User: A tryptophan sits among leucines and aspartates in a largely helical site on a barrier-to-autointegration factor-like protein from Polypteridae. What does a minibinder need to fit there?

The target: MSSTSQKHRDFVAEPMGDKPVTALSGIGEVLGKKLEEQGFDKAYVVLGQFLILRKDDDLFIDWLKDACGANSKQALLCYSCLKEWCDAFL

The starting binder: QSIEELIRAYLVTVPHFVRFGRRYIRNSEEIPDQLIEAAKKADAYFTELKREAENNGGEFVEELDESQKDLREFAEELEEARARRARRRQ

A model of the two together, with the target as the first chain:
């Protein structure tokens, strides 16, 4: 079985549009609510942060941990999800 | 997707990017080069975003200009902090 979840595959299969932040792999209800409280209610806003950090894995992971309390696994899942999406559509 | 959504995303992300980066100034022995690069590239990109906003009805131009000034100050803060840390190591 691939380590890539169905959530991840669903996200990277199409343009993200205005999907909620909880559509990102690694971001569930708890982390999503914390991000929403800071204005990151849509996946594309988190994409904005990913892009401003120039897709740097260490900085993005560190930021996500700081912003919503993600652990290393959750932050890496979100990073990989955005990275793969960008590779496909940007 | 839309220029307005992109502008709104960046207006949300800049304060969080700056706050996050200031934690490095306060707490880290090193200022990552990629963080300084990110701040400088974001500044340059905001020049483009302001142009797009002007072409698209002029909404958010003032907010983008304010955020760009913050990014410039922040990039200077990061460079000064990196230089200060380099002097301590010599």
């Amino acid at each position: 079985m691939s380590s890539t979840s169905q959530k991840h595959r669903d996200f990277v299969a199409e343009p993200m549009g205005d999907k909620p932040v909880t559509a990102l792999s690694g971001i569930g209800e708890v982390l999503g609510k914390k991000l929403e409280e800071q204005g990151f209610d849509k996946a594309y806003v988190v994409l904005g942060q990913f892009l401003i950090l120039r897709k740097d894995d260490d900085l993005f992971i560190d930021w996500l941990k700081d912003a919503c309390g993600a652990n290393s696994k959750q932050a890496l899942l979100c990073y990989s999800c955005l990275k793969e999406w960008c590779d496909a559509f940007l | 997707q839309s220029i307005e959504e992109l502008i709104r995303a960046y207006l949300v992300t800049v304060p969080h990017f700056v706050r996050f980066g200031r934690r490095y100034i306060r707490n880290s022995e090193e200022i990552p080069d990629q963080l300084i690069e990110a701040a400088k590239k974001a500044d340059a990109y905001f020049t483009e975003l302001k142009r797009e906003a002007e072409n698209n009805g002029g909404e958010f131009v003032e907010e983008l200009d304010e955020s760009q000034k913050d990014l410039r100050e922040f990039a200077e803060e990061l460079e000064e902090a990196r230089a200060r840390r380099a002097r301590r190591r010599q």

Reply: We can compare each design with the working design, the best so far. All structures and outcomes here are computed, with nothing measured in an assay.

User: What does F20Y do in the binder's first helix?

Reply: It is predicted to weaken binding. F20 packs against the target's L59, D62 and W63. Tyrosine keeps those contacts and adds a hydrogen bond to the L59 backbone, which may not repay the cost of burying a hydroxyl.

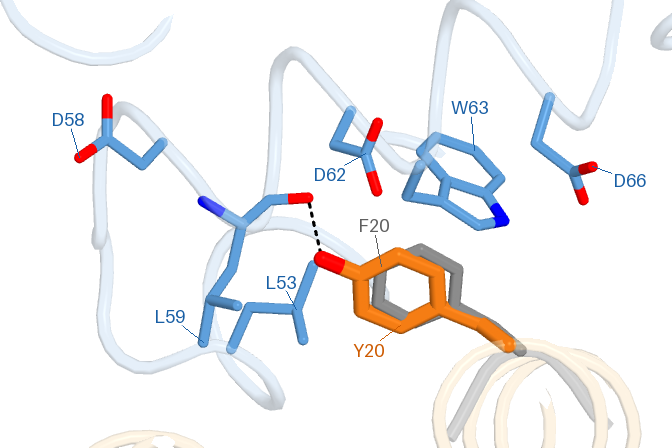
F20Y near target L59, D62 and W63, with the old side chain gray, the new one orange and the target's residues blue. Only one of the repeated predictions is pictured each time, with dashes for its possible hydrogen bonds; only those that persist from model to model count as bonds in the text.

User: And Y10D, in the same helix?

Reply: The predicted loss is large. Y10 rests on the target's I52, whereas aspartate finds no lasting partner, and the binder's T13 and Y24 also lose contacts. A short, charged side chain is probably poor cover for isoleucine.

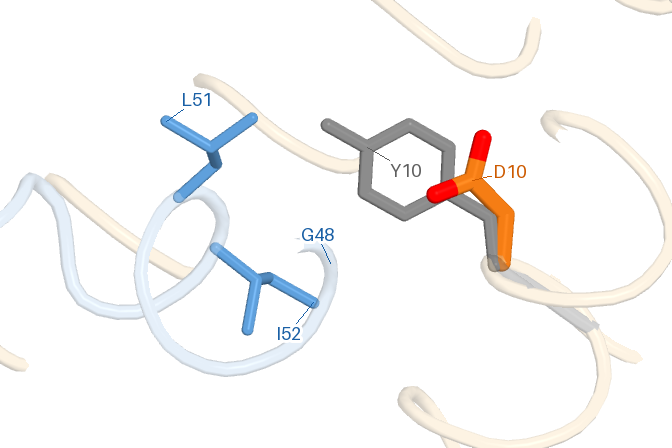
Y10D with target G48, L51 and I52.

User: What about F20M?

Reply: The modelled interface is about as good as before. Methionine still touches target L59 and W63, though not D62, which now forms a salt bridge with the binder's R23. Given the tyrosine result, nonpolar bulk seems to matter more here than a ring.

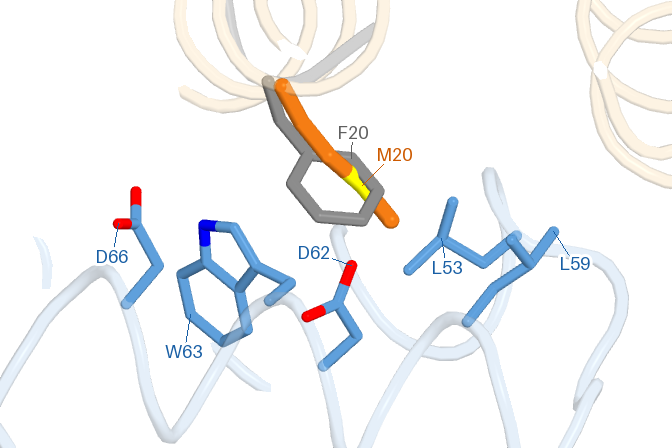
F20M with target L59, D62 and W63.

User: How does F17L fare?

Reply: It is predicted to weaken binding sharply. F17 lies against the target's I52 and L53, and with leucine the binder cannot be placed reliably. Leucine is hydrophobic too, so the ring's size or shape may be what counts.

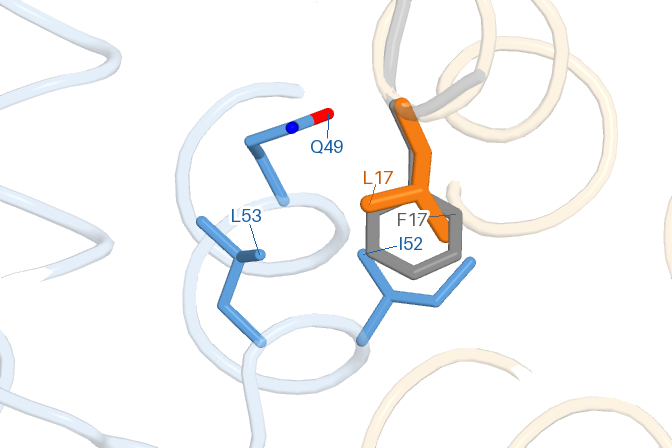
F17L with target Q49, I52 and L53.

User: What happens with A38D, in the second helix?

Reply: The modelled interface deteriorates badly. The binder's A38 only grazes target I52, L53 and R54. Aspartate presses on L53 and R54, while the binder's A42 loses I52 and its K41 nears the like-charged R54. Extra bulk and charge probably disturb this mostly hydrophobic patch.

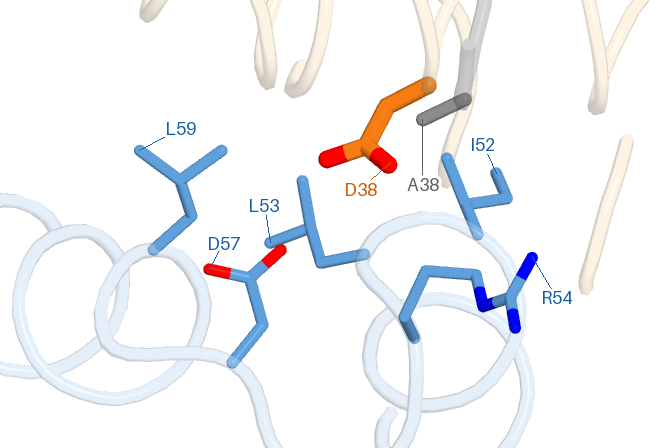
A38D with target I52, L53 and R54.

User: And R19K, back in the first helix?

Reply: Predicted binding is essentially unchanged. Arginine hydrogen-bonds to the target's Q38 and lysine makes no persistent contact, so that bond appears dispensable.

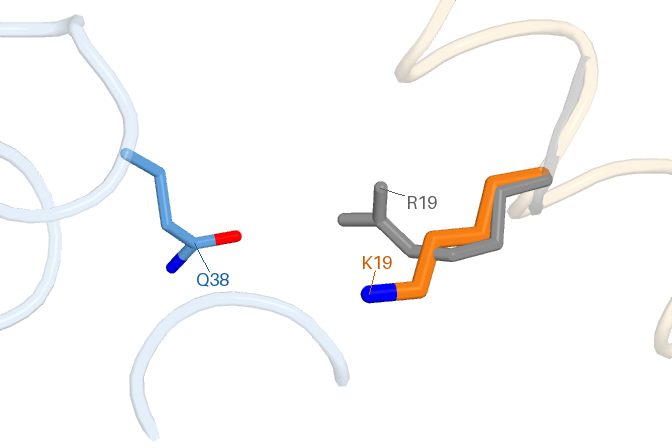
R19K with target Q38.

User: What does A9S do?

Reply: It brings a predicted loss. A9 packs on the target's Y44, and serine keeps that contact while hydrogen-bonding to the Y44 backbone. The contacts alone don't explain the decline, though serine is more polar and less suited to a helix.

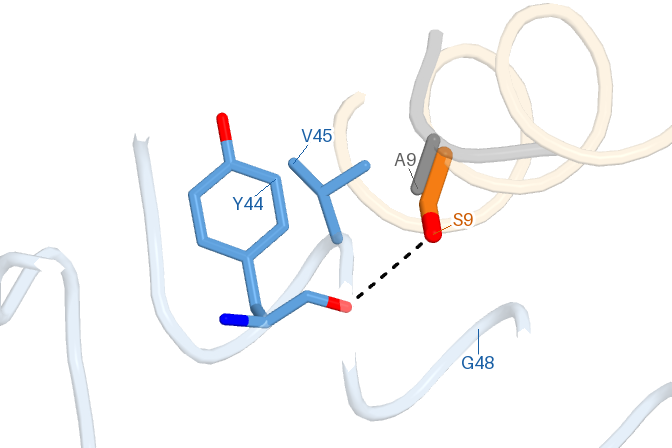
A9S with target Y44, V45 and G48.

User: How about Y24Q?

Reply: The modelled interface deteriorates. Y24, on the first helix, hydrogen-bonds to the target's D62, but glutamine holds on to nothing. It could donate such a bond, yet presumably lacks tyrosine's reach and rigidity.

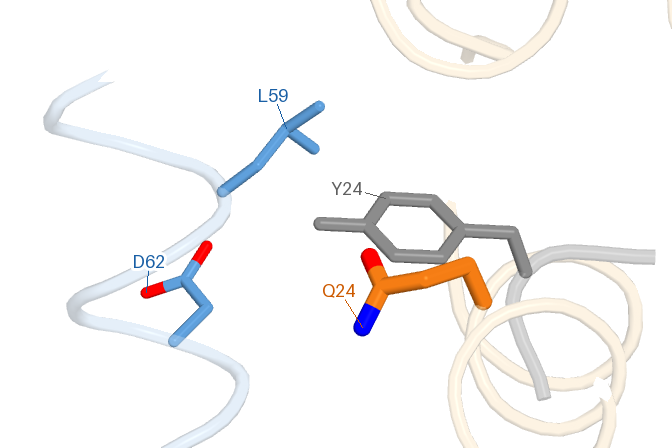
Y24Q with target L59 and D62.

User: And H16T?

Reply: This substitution is predicted to weaken binding. The binder's H16 packs on target Q38 and F40 and hydrogen-bonds to both the side chain and backbone of Q38. Threonine touches F40 and W63 but loses Q38, probably because it is too short.

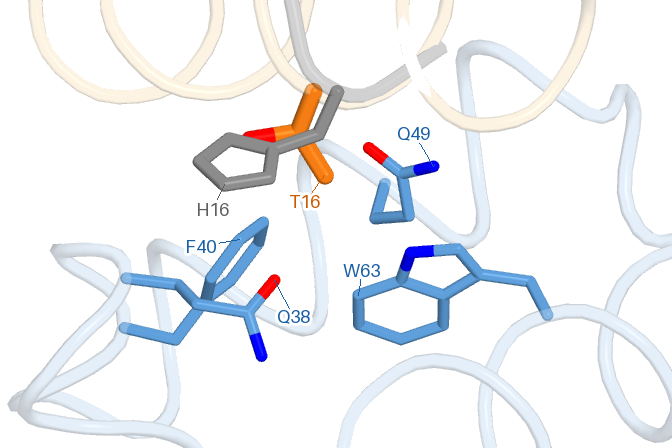
H16T with target Q38, F40 and W63.

User: What if V14S, F17Q, E37Q and A42L come together?

Reply: There is a large predicted loss. Beforehand, the binder's V14 brushes target I52, F17 covers I52 and L53, E37 meets R54, and A42 touches I52. Afterwards, no dependable pose emerges. Losing F17 is a plausible cause, given F17L, but the effects cannot be separated.

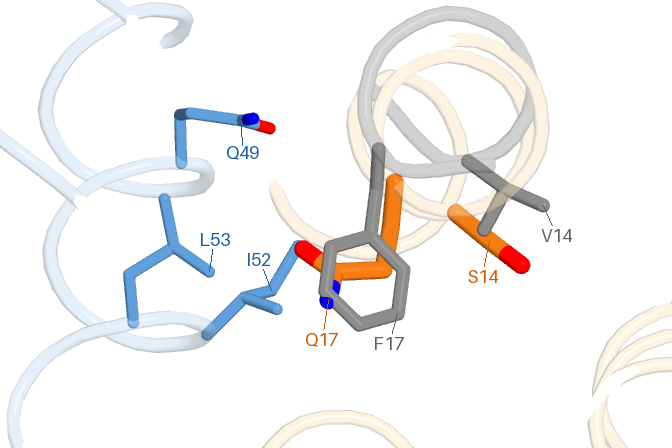
F17Q and V14S with target Q49, I52 and L53.

User: And V12I, V14A, Y24A and E37A as a set?

Reply: The modelled interface deteriorates severely, leaving the binder's position uncertain. The set alters V12, which packs on target G39 and V45, and trims side chains that reach target I52, D62 and R54. Several losses may add up, but no single substitution can be blamed.

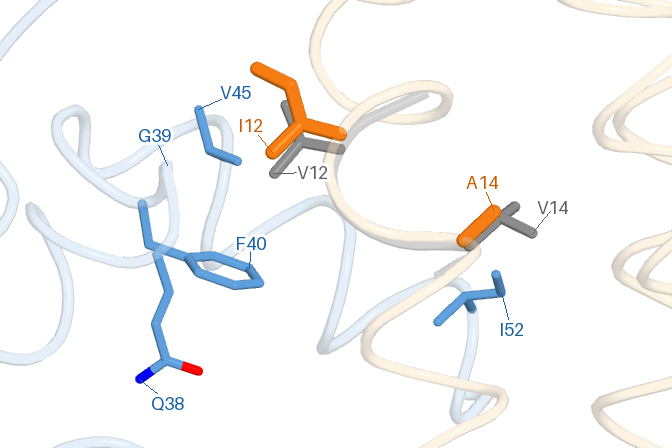
V12I and V14A, laid onto the earlier design's pose, with target G39, V45 and I52.

User: What does T13A do in the first helix?

Reply: It is predicted to strengthen binding, and joins the working design. T13 packs on target F40, G48 and Q49. Alanine sits against G48, Q49 and I52, with a backbone hydrogen bond to Q49. The binder's Q1 also reaches target M16, and its Y10 reaches L51. A smaller side chain may let the helix settle closer.

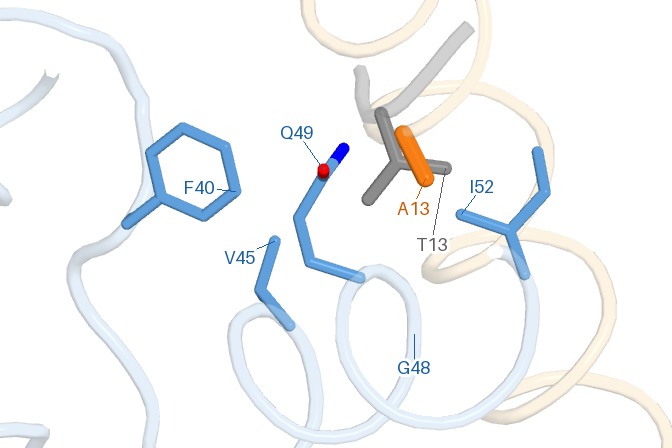
T13A with target F40, G48, Q49 and I52.

User: How does E5F fare?

Reply: It gives a predicted gain and is carried forward. E5, early in the first helix, touches only the target's Y44, while phenylalanine also reaches M16, L47 and W85. Covering that hydrophobic surface apparently outweighs lost contacts at the binder's Q1, A9 and H16.

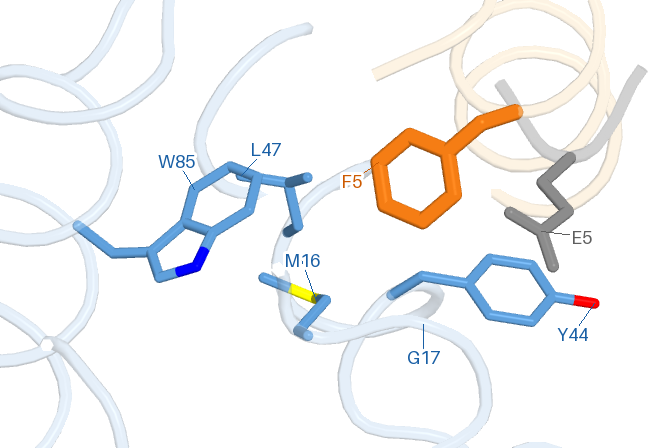
E5F with target M16, Y44, L47 and W85.

User: And A13Y?

Reply: The predicted loss is large. A13 nestles against target G48, Q49 and I52, and with tyrosine no convincing complex forms. Since alanine also beats threonine, there is probably very little room here.

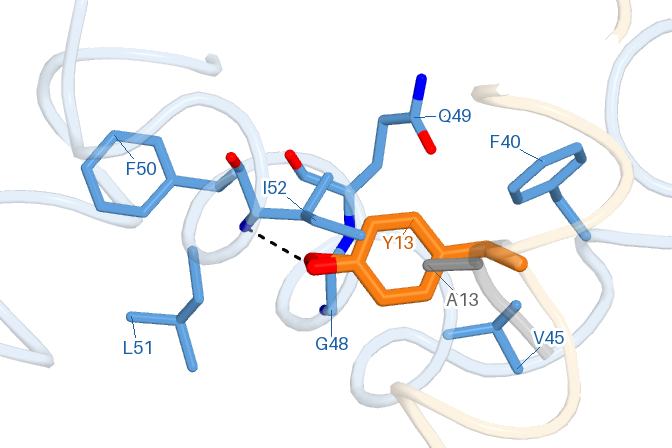
A13Y with target G48, Q49 and I52.

User: What about F5Y, V14T, I36L and K41S together?

Reply: The modelled interface improves, and the whole set enters the working design. Y5 keeps target Y44 and trades M16, L47 and W85 for G17. T14 still skims I52, L36 stays off the target, and S41 still touches R54, without lysine's potentially repulsive charge.

The binder's R8 gains a salt bridge to target D41 and packs on Y44, which A9 also regains. Meanwhile, the binder's Y10 loses L51, and A13 loses G48 and its bond to Q49. No individual substitution can take the credit.

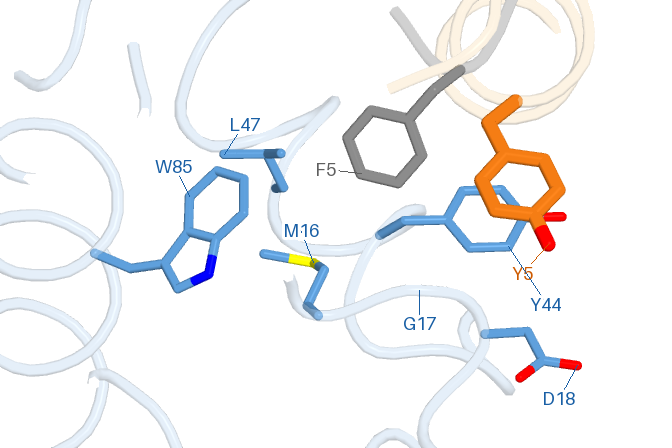
F5Y with target M16, G17, Y44, L47 and W85.

User: What does V12M do?

Reply: It is predicted to weaken binding. V12 fits against target G39 and V45, while methionine keeps only V45. The binder's Y5, Y10 and A13 gain contacts, but its R8 loses target D41 and Y44. The longer side chain may shift the first helix.

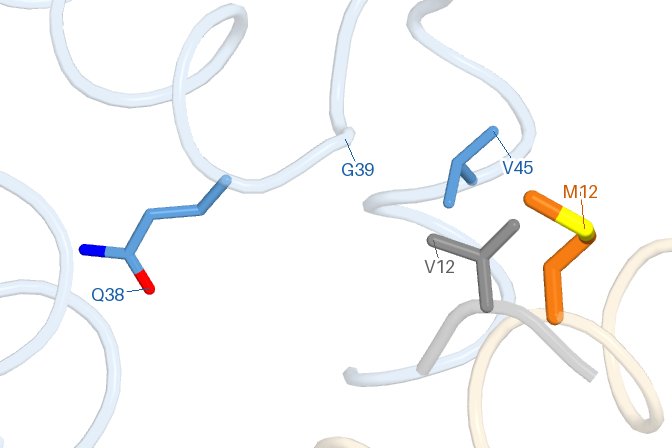
V12M with target Q38, G39 and V45.

User: Which design is best overall, and what does this target want?

Reply: The best carries E5Y, T13A, V14T, I36L and K41S. Its modelled interface is confident and far better than the starting one.

Its sequence: QSIEYLIRAYLVATPHFVRFGRRYIRNSEEIPDQLLEAAKSADAYFTELKREAENNGGEFVEELDESQKDLREFAEELEEARARRARRRQ

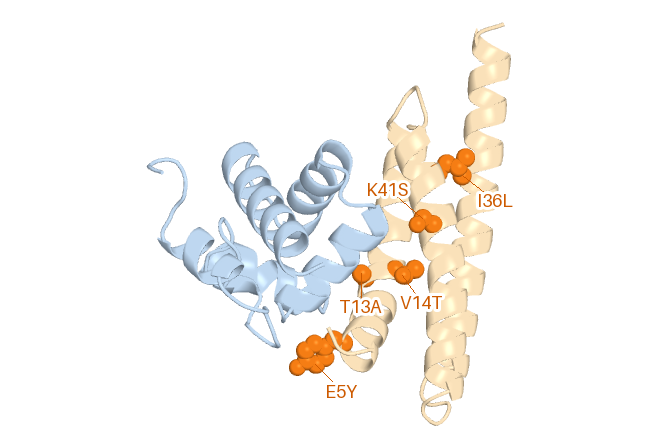
The final complex, with the target pale blue, the binder pale orange and side chains that differ from the start as orange spheres.

The predictions favor a first helix that covers the target's hydrophobic surface: Y10 and F17 over I52 and L53, phenylalanine or methionine at binder position 20 against W63, and an aromatic residue at position 5 beside Y44. They favor compact side chains where the fit looks close, with alanine at binder positions 9, 13 and 38 and valine at 12.

Among polar contacts, they favor keeping the binder's H16 at target Q38, and also Y24, although its bond to D62 is not evident in the final model. The binder's R8 and R23 pair with target D41 and D66, but neither is tested alone, and position 19 accepts lysine.

They disfavor bulk at binder position 13, replacing F17, aspartate at 10 or 38, and added hydroxyls at 9 or 20, even when these make a new hydrogen bond.